# Fitting a minibinder to a bacterial phosphatase

A tryptophan, with its broad ring and a hydrogen bond to offer, stands out among the small alanines of one helix in this site. It belongs to our target, a protein phosphatase from Rhodospirillales, and the sequence here may cover just one domain. Nothing has been tested at the bench: all structures and effects on binding are computed.

Target: MALPQDPASLNAAAAWQPDLILTLMTVDEIAAKGVTNAVTDVAKLVTDWRHAPIIDYGVPGPAFEAAWPALSTDLHQLIDDGKRVLIHCHGGIGRSGLISARLLVDRGLSPAAAVAAVRSVRPGAIETAEQEHSLTAYAAQK

Starting binder, 68 residues: SPNKGIARLLYLIFPILILNNGEKARLETEEEAFERFERAVREFADDPAEIERALRESREFLEIFYSQ

This is the structural model for those sequences.
């Protein structure tokens, strides 16, 4: 999702009662955009806050990939348990869409079907061809 | 089944749509938002119990969001 920056958006996120929040924004991005307080307010909605940064308009880097096996195991367990996971970046369409599509690929959708599914729920999700290609590469490693 | 939990995953994505499209979501009615989500879930998910749960939970969330 987009980073909530107004009271209504933050209240809607709180009312949804997430069990885990995954923040995909880098520390440098948070500082440059002046949204430290907004990110702090989001993190306070849960006890289980995770930070797995991806560069804006980018794809998962080596640090993300190193953390992903344990992170994805925890996410899939929460989903199987009927728990709520909130995944956000700044704009909520590129990086959040890409990671949502990864989870669908893990559940057996092809890369093309995962992109179509995310885009049917969020028009314009997954902003770049590099992000789409990273999903295809990810599926090939399964 | 490798496709288990697709409806549940799509429901996790759904709040992302509403919160991401603050201005666009305000132009969309509650029923239009629900119908878009329903079409997505019925197209990509295959477990009827998971579909029913996802649709019920999305209506509950939409009632909260559109009441604000």

The binder's first helix makes most of the initial contacts. Its I6 and L9 lie against the target's L104 and R107, while its Y11, L12 and P15 gather around that tryptophan, W16. The third helix covers target A116, A117, S120 and V121, and the fourth supplies a salt bridge from E57 to target R84.

Every edit is in the binder. Each mutant is built on the current lead, initially the starting design, and its edits are kept only if it takes over that role.

## 1. P15V and I64F

Once P15V and I64F are introduced, the predicted interaction strengthens, and this mutant becomes the current lead. V15 rests against target W16 as the proline did, but valine can donate the backbone hydrogen bond that proline denies a helix. In the fourth helix, F64 settles onto target A15, which isoleucine only grazed. Either change could be responsible.

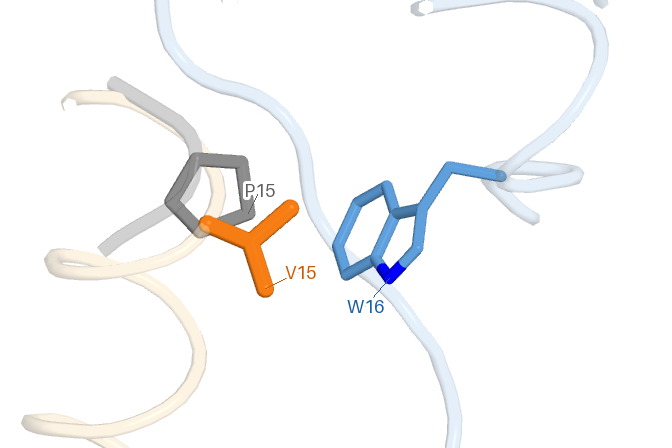
P15V beside target W16, with the old side chain in gray, the new one in orange and the target in blue. Each close-up shows one of several predicted models, with close polar atoms joined by dashes; the description keeps to bonds found in a majority of the models.

## 2. L19G and D46S

Carrying L19G and D46S, the binder is predicted to bind far more strongly, so both edits stay. Glycine gives up the leucine's contacts with target A12 and A13, and loop position 46 has no lasting contact before or after. Elsewhere, binder I13 reaches target V118, and binder I16 forms a backbone hydrogen bond with target M1. The first helix may be reseating itself, though the edited residues' own contacts do not explain the gain.

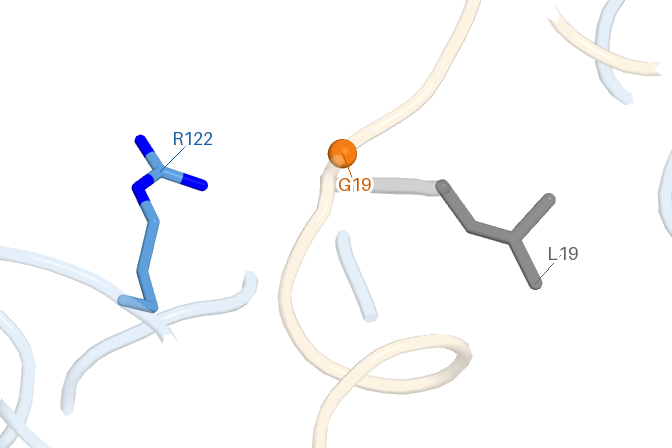
L19G near target R122, with the old binder overlaid on the new pose.

## 3. N3E and R8Y

Our model suggests that N3E and R8Y leave recognition of the target about the same. Loop position 3 remains at the fringe. Y8 keeps the arginine's hydrogen bonds to the backbone of target G82 and K83, adds packing on I79 and removes a positive charge near R84. That looks helpful, but lost contacts from binder I6, L12 and I13 may offset it.

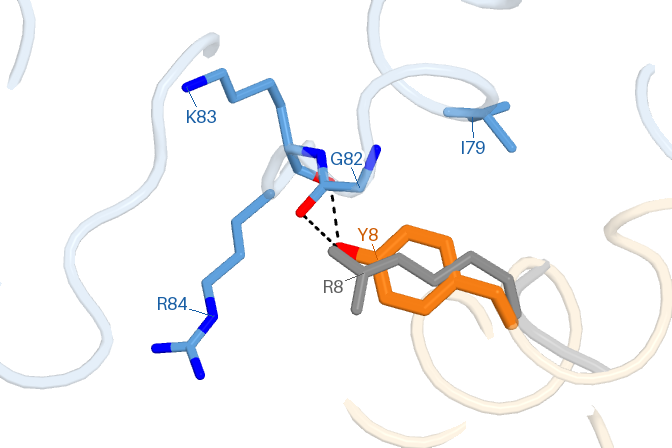
R8Y with target I79, G82, K83 and R84.

## 4. N21D and F34Y

With N21D and F34Y in place, the modelled interaction is essentially unaltered. D21, in the first helix, only brushes target G91, and position 34 in the third helix stays clear of the target with either ring. Neither the added charge nor the hydroxyl finds a partner across the interface.

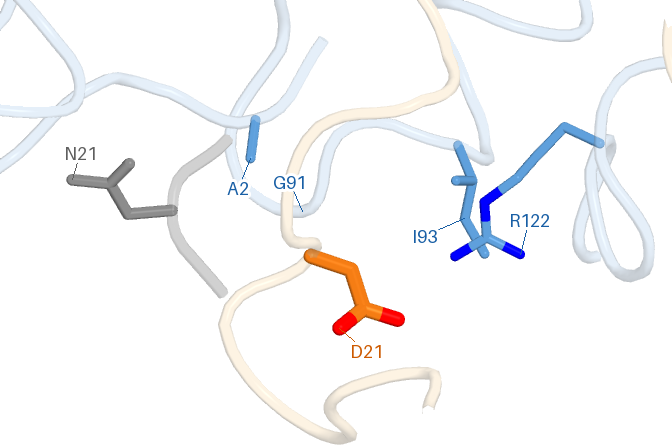
N21D near target A2, G91, I93 and R122, with the old binder overlaid on the new pose.

## 5. I6L, L9K, F44M and F64L

Carrying I6L, L9K, F44M and F64L, the binder is expected to be much weaker than the current lead. L9 lay against target L103 and L104, whereas K9 brings a positive charge to this greasy patch, close to target R107. L6 loosens its hold on the same area, M44 keeps target A117 but loses A113 and A116, and L64 shifts from target A12 toward W16. The lysine is a natural suspect, but it is not tested alone.

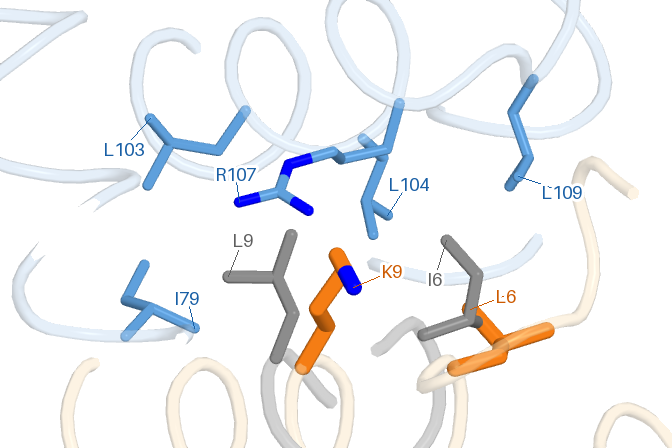
L9K and I6L facing target I79, L103, L104, R107 and L109.

## 6. I16L and G19P

The model suggests that I16L and G19P hinder recognition. L16 preserves the isoleucine's contacts with target L86 and I87, and P19 touches target R122 where glycine had no steady partner. However, binder Y11 no longer packs against target W16. Proline may distort the first helix enough to outweigh its new contact.

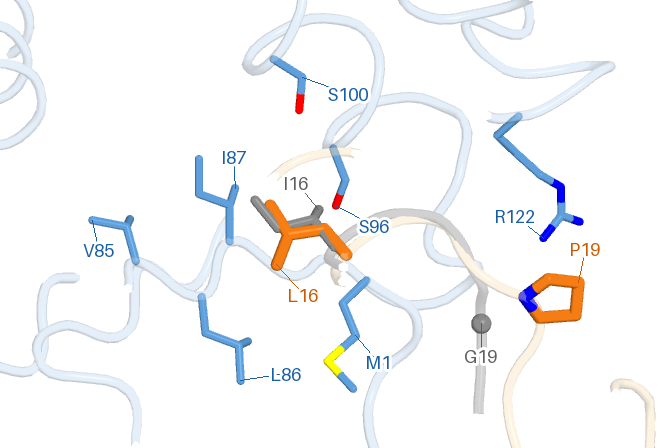
I16L and G19P among target M1, V85, L86, I87, S96, S100 and R122.

## 7. N21D and F64I

After N21D and F64I, predicted binding holds about steady. D21 again finds no partner. I64 keeps target A15 but lets go of A12, while the binder's terminal Q68 picks up A8, N11 and A12. The ring at 64 seems dispensable, which points toward P15V as the more useful edit in the first mutant.

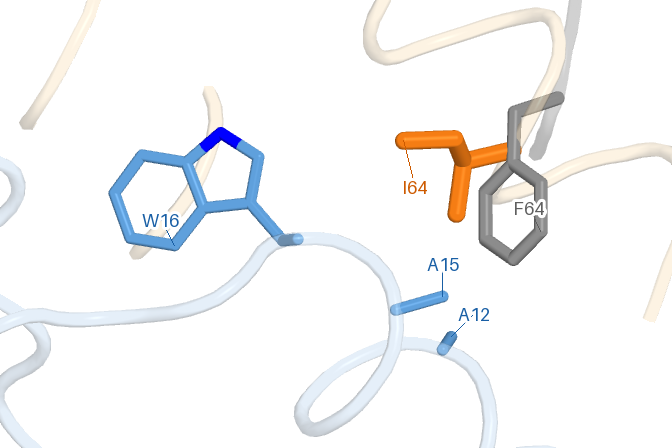
F64I against target A12, A15 and W16.

## 8. N3W and E23P

A binder bearing N3W and E23P is predicted to be no different from the current lead. The asparagine skimmed target R107, G108 and L109, and even a bulky tryptophan only skims R107. Position 23, in the second helix, makes no steady contact in either form, so both edits appear to miss the working surface.

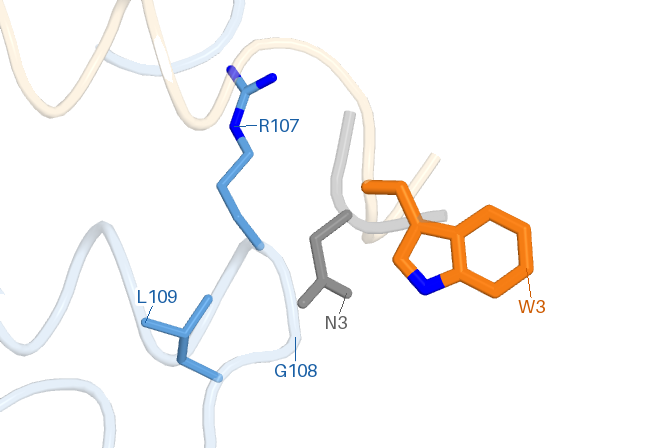
N3W beside target R107, G108 and L109.

## 9. L17Q and N20L

Our model indicates that L17Q and N20L severely hinder recognition. L17 packed against target S96, G97 and R122 and made a backbone hydrogen bond to R122, but the polar glutamine retains only the R122 packing. L20 gains target M1, A12, A13 and L86, while binder L10, Y11 and L12 each lose a contact. The new leucine may be pulling the helix out of its seat just as the anchor at 17 weakens.

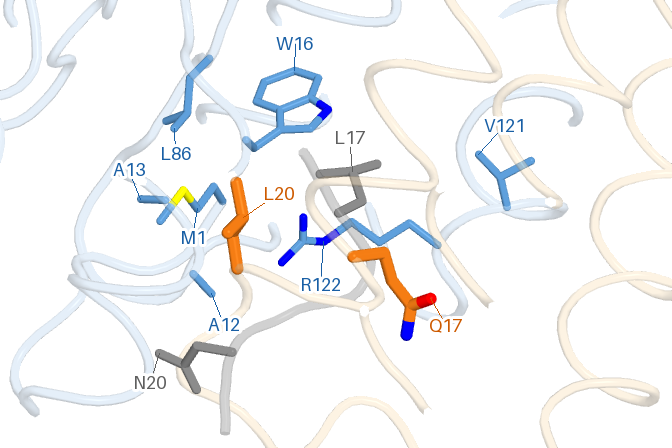
N20L and L17Q with target M1, A12, A13, W16, L86, V121 and R122.

## 10. L10M and F44M

Once L10M and F44M are made, the computed interaction weakens. M10 keeps target L104 and adds A117. M44 reaches target L109 but again abandons A113 and A116. A flat ring plausibly covers those small alanines better than a flexible chain does, although the edit at 10 could share the cost.

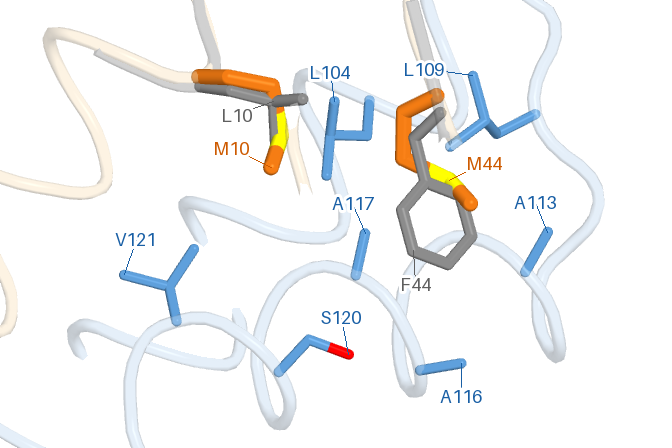
F44M and L10M over target L104, L109, A113, A116, A117, S120 and V121.

## 11. S1N, N21D, E63R and F64I

With S1N, N21D, E63R and F64I, the binder is expected to match the current lead. Positions 1, 21 and 63 have no steady contact before or after, which may be why even a charge reversal passes unnoticed. I64 retreats to a light touch on target A15, and binder Q68 again takes up A12.

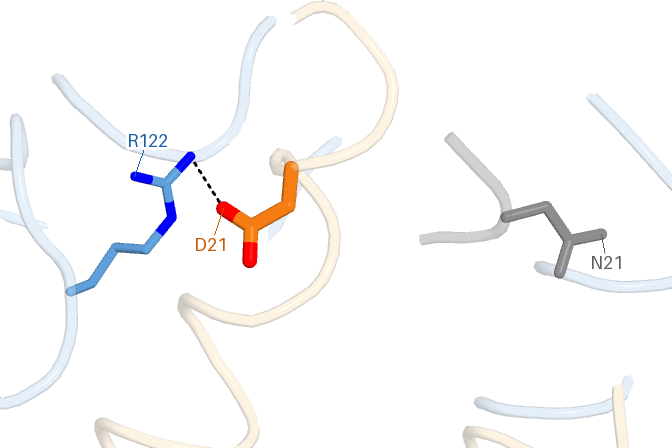
N21D near target R122, with the old binder overlaid on the new pose.

## 12. F14L, G19L, N21D and R53E

The model suggests that F14L, G19L, N21D and R53E enhance recognition, making this mutant the current lead. L14 keeps the contact with target V121, and position 53 remains off the interface. The restored L19 packs against target L3, S9, A13 and L86 and forms a backbone hydrogen bond with L3. D21 now touches target I93 and forms a salt bridge with R122, while binder N20 hydrogen-bonds to the backbone of target I87.

Leucine at 19 was discarded in an earlier predicted gain, and N21D has until now made no apparent difference. Their value probably depends on how this whole stretch of helix sits.

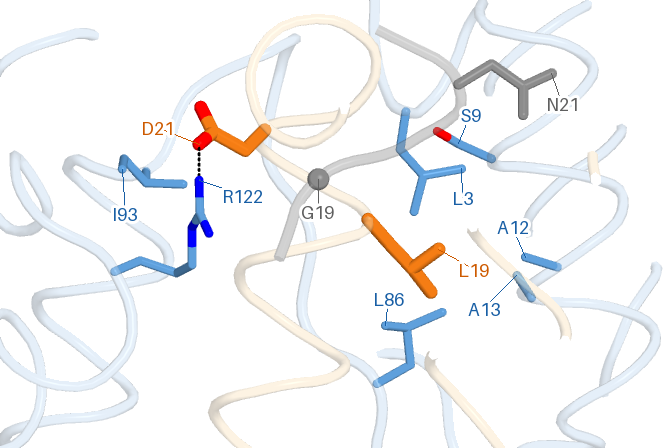
G19L and N21D with target L3, S9, A12, A13, L86, I93 and R122.

## 13. G5A and L10A

Introducing G5A and L10A sharply weakens the predicted interaction. Alanine at 10 is too short to reach target L104, and binder I6 loses that residue too. At loop position 5, the added methyl only brushes target I79, D80 and R107. Uncovering L104 is a likely cost, though the loop may also need glycine's flexibility.

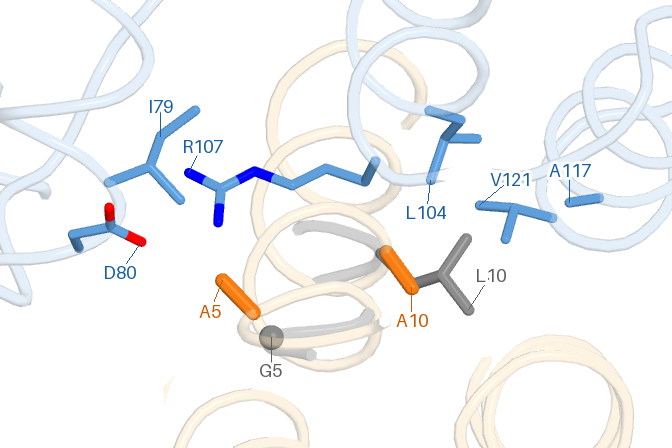
G5A and L10A near target I79, D80, L104, R107, A117 and V121.

## 14. L14P and L17F

Carrying L14P and L17F, the binder is predicted to be far weaker. P14 still touches target V121, and F17 adds V118 and A125 to the leucine's I93 and R122. Yet binder L12, I16 and I18 all lose contacts. A mid-helix proline, an oversized ring or both may be disturbing the fit.

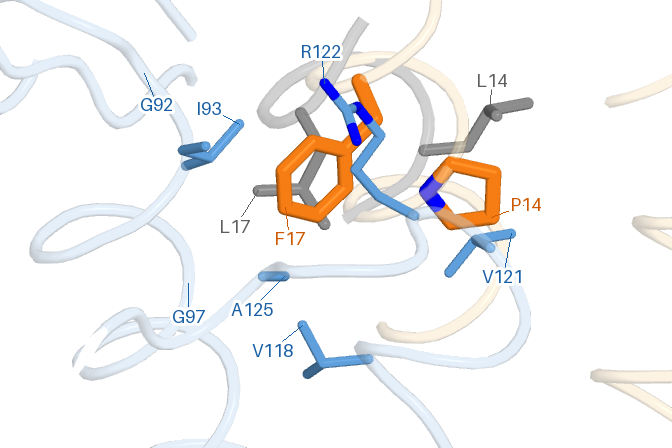
L17F and L14P with target G92, I93, G97, V118, V121, R122 and A125.

## 15. L14F, L17V, D21E and F65L

Our model suggests that L14F, L17V, D21E and F65L greatly impair recognition. The shorter V17 trades target I93 for V121. E21 keeps the aspartate's charge but loses both I93 and the salt bridge to R122, so geometry seems to matter as well. F14 still meets target V121, and position 65 stays marginal, making 17 and 21 the likelier causes.

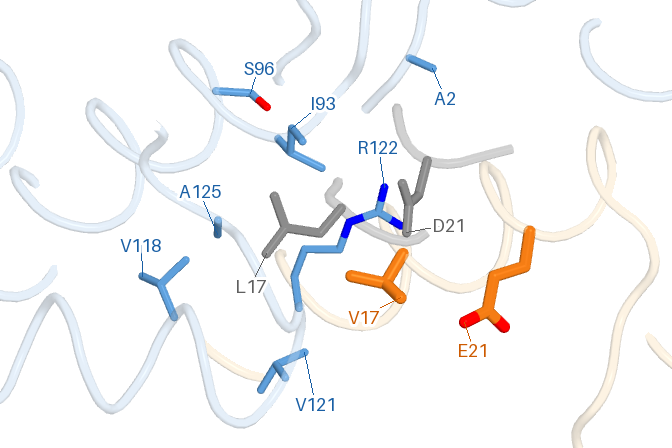
L17V and D21E near target A2, I93, S96, V118, V121, R122 and A125.

## 16. L14F and F64I

Once L14F and F64I are introduced, the modelled interaction barely changes. F14 covers target V121 as leucine does, and I64 holds both A12 and A15. Both positions seem to accept either hydrophobic residue, which also argues against L14F as the cause of the previous mutant's predicted loss.

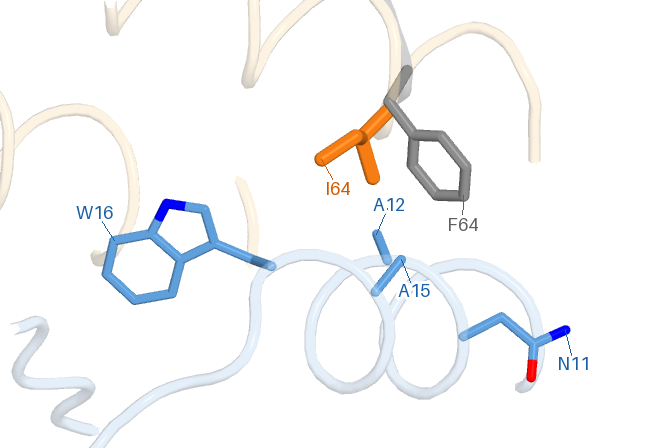
F64I beside target N11, A12, A15 and W16.

## 17. N3P and N20D

With N3P and N20D, the binder is expected to bind much more weakly. N20 hydrogen-bonded to the backbone of target I87, C89 and G92 and packed on H88. D20 leaves them all for target A2 and a salt bridge with R122. Aspartate lacks the amide's side-chain hydrogen-bond donor, which could explain the move. Position 3 stays peripheral and has tolerated other residues, though proline may carry its own cost.

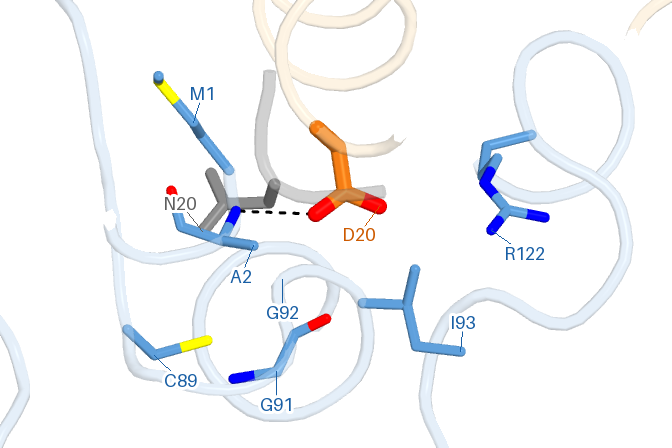
N20D with target M1, A2, C89, G91, G92, I93 and R122.

## What this target wants

The best design overall is mutant 12, which is confidently modelled and predicted to bind far better than the start. It carries F14L, P15V, N21D, D46S, R53E and I64F, with leucine back at 19.

Final binder: SPNKGIARLLYLILVILILNDGEKARLETEEEAFERFERAVREFASDPAEIEEALRESREFLEFFYSQ

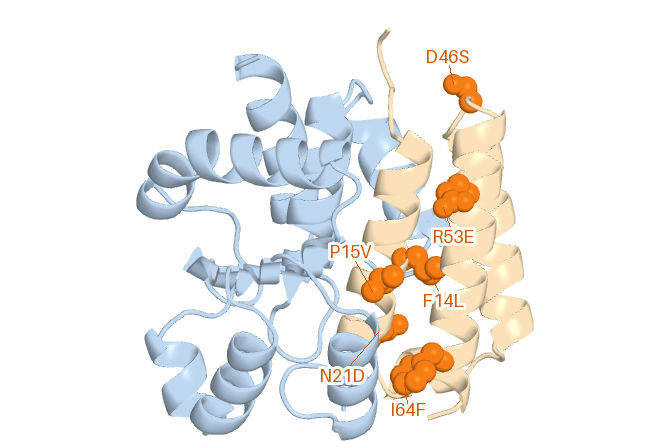
The final complex, with the target in pale blue, the binder in pale orange and side chains that differ from the start as orange spheres.

Because the edits came in groups, preferences at single positions are inferences. The predictions favor a first helix with a hydrophobic face: binder I6, L9, L10 and I13 around target L104, and Y11, L12 and V15 around target W16. Farther along, they favor leucine at 17 against target I93 and R122, where every mutant with a polar, larger or smaller replacement fares much worse. In the final pose, binder L19 fits against target L3 and L86, N20 bonds to the backbone around target C89, and D21 pairs with target R122. In the third helix, phenylalanine at 44 is preferred over methionine for covering target A116 and A117.

Binder positions 14 and 64 accept more than one hydrophobic side chain, and 1, 34 and 63 appear tolerant. The predictions argue against a positive charge at 9, a tiny side chain at 10, replacing the amide at 20, lengthening the acid at 21, and proline within the first helix.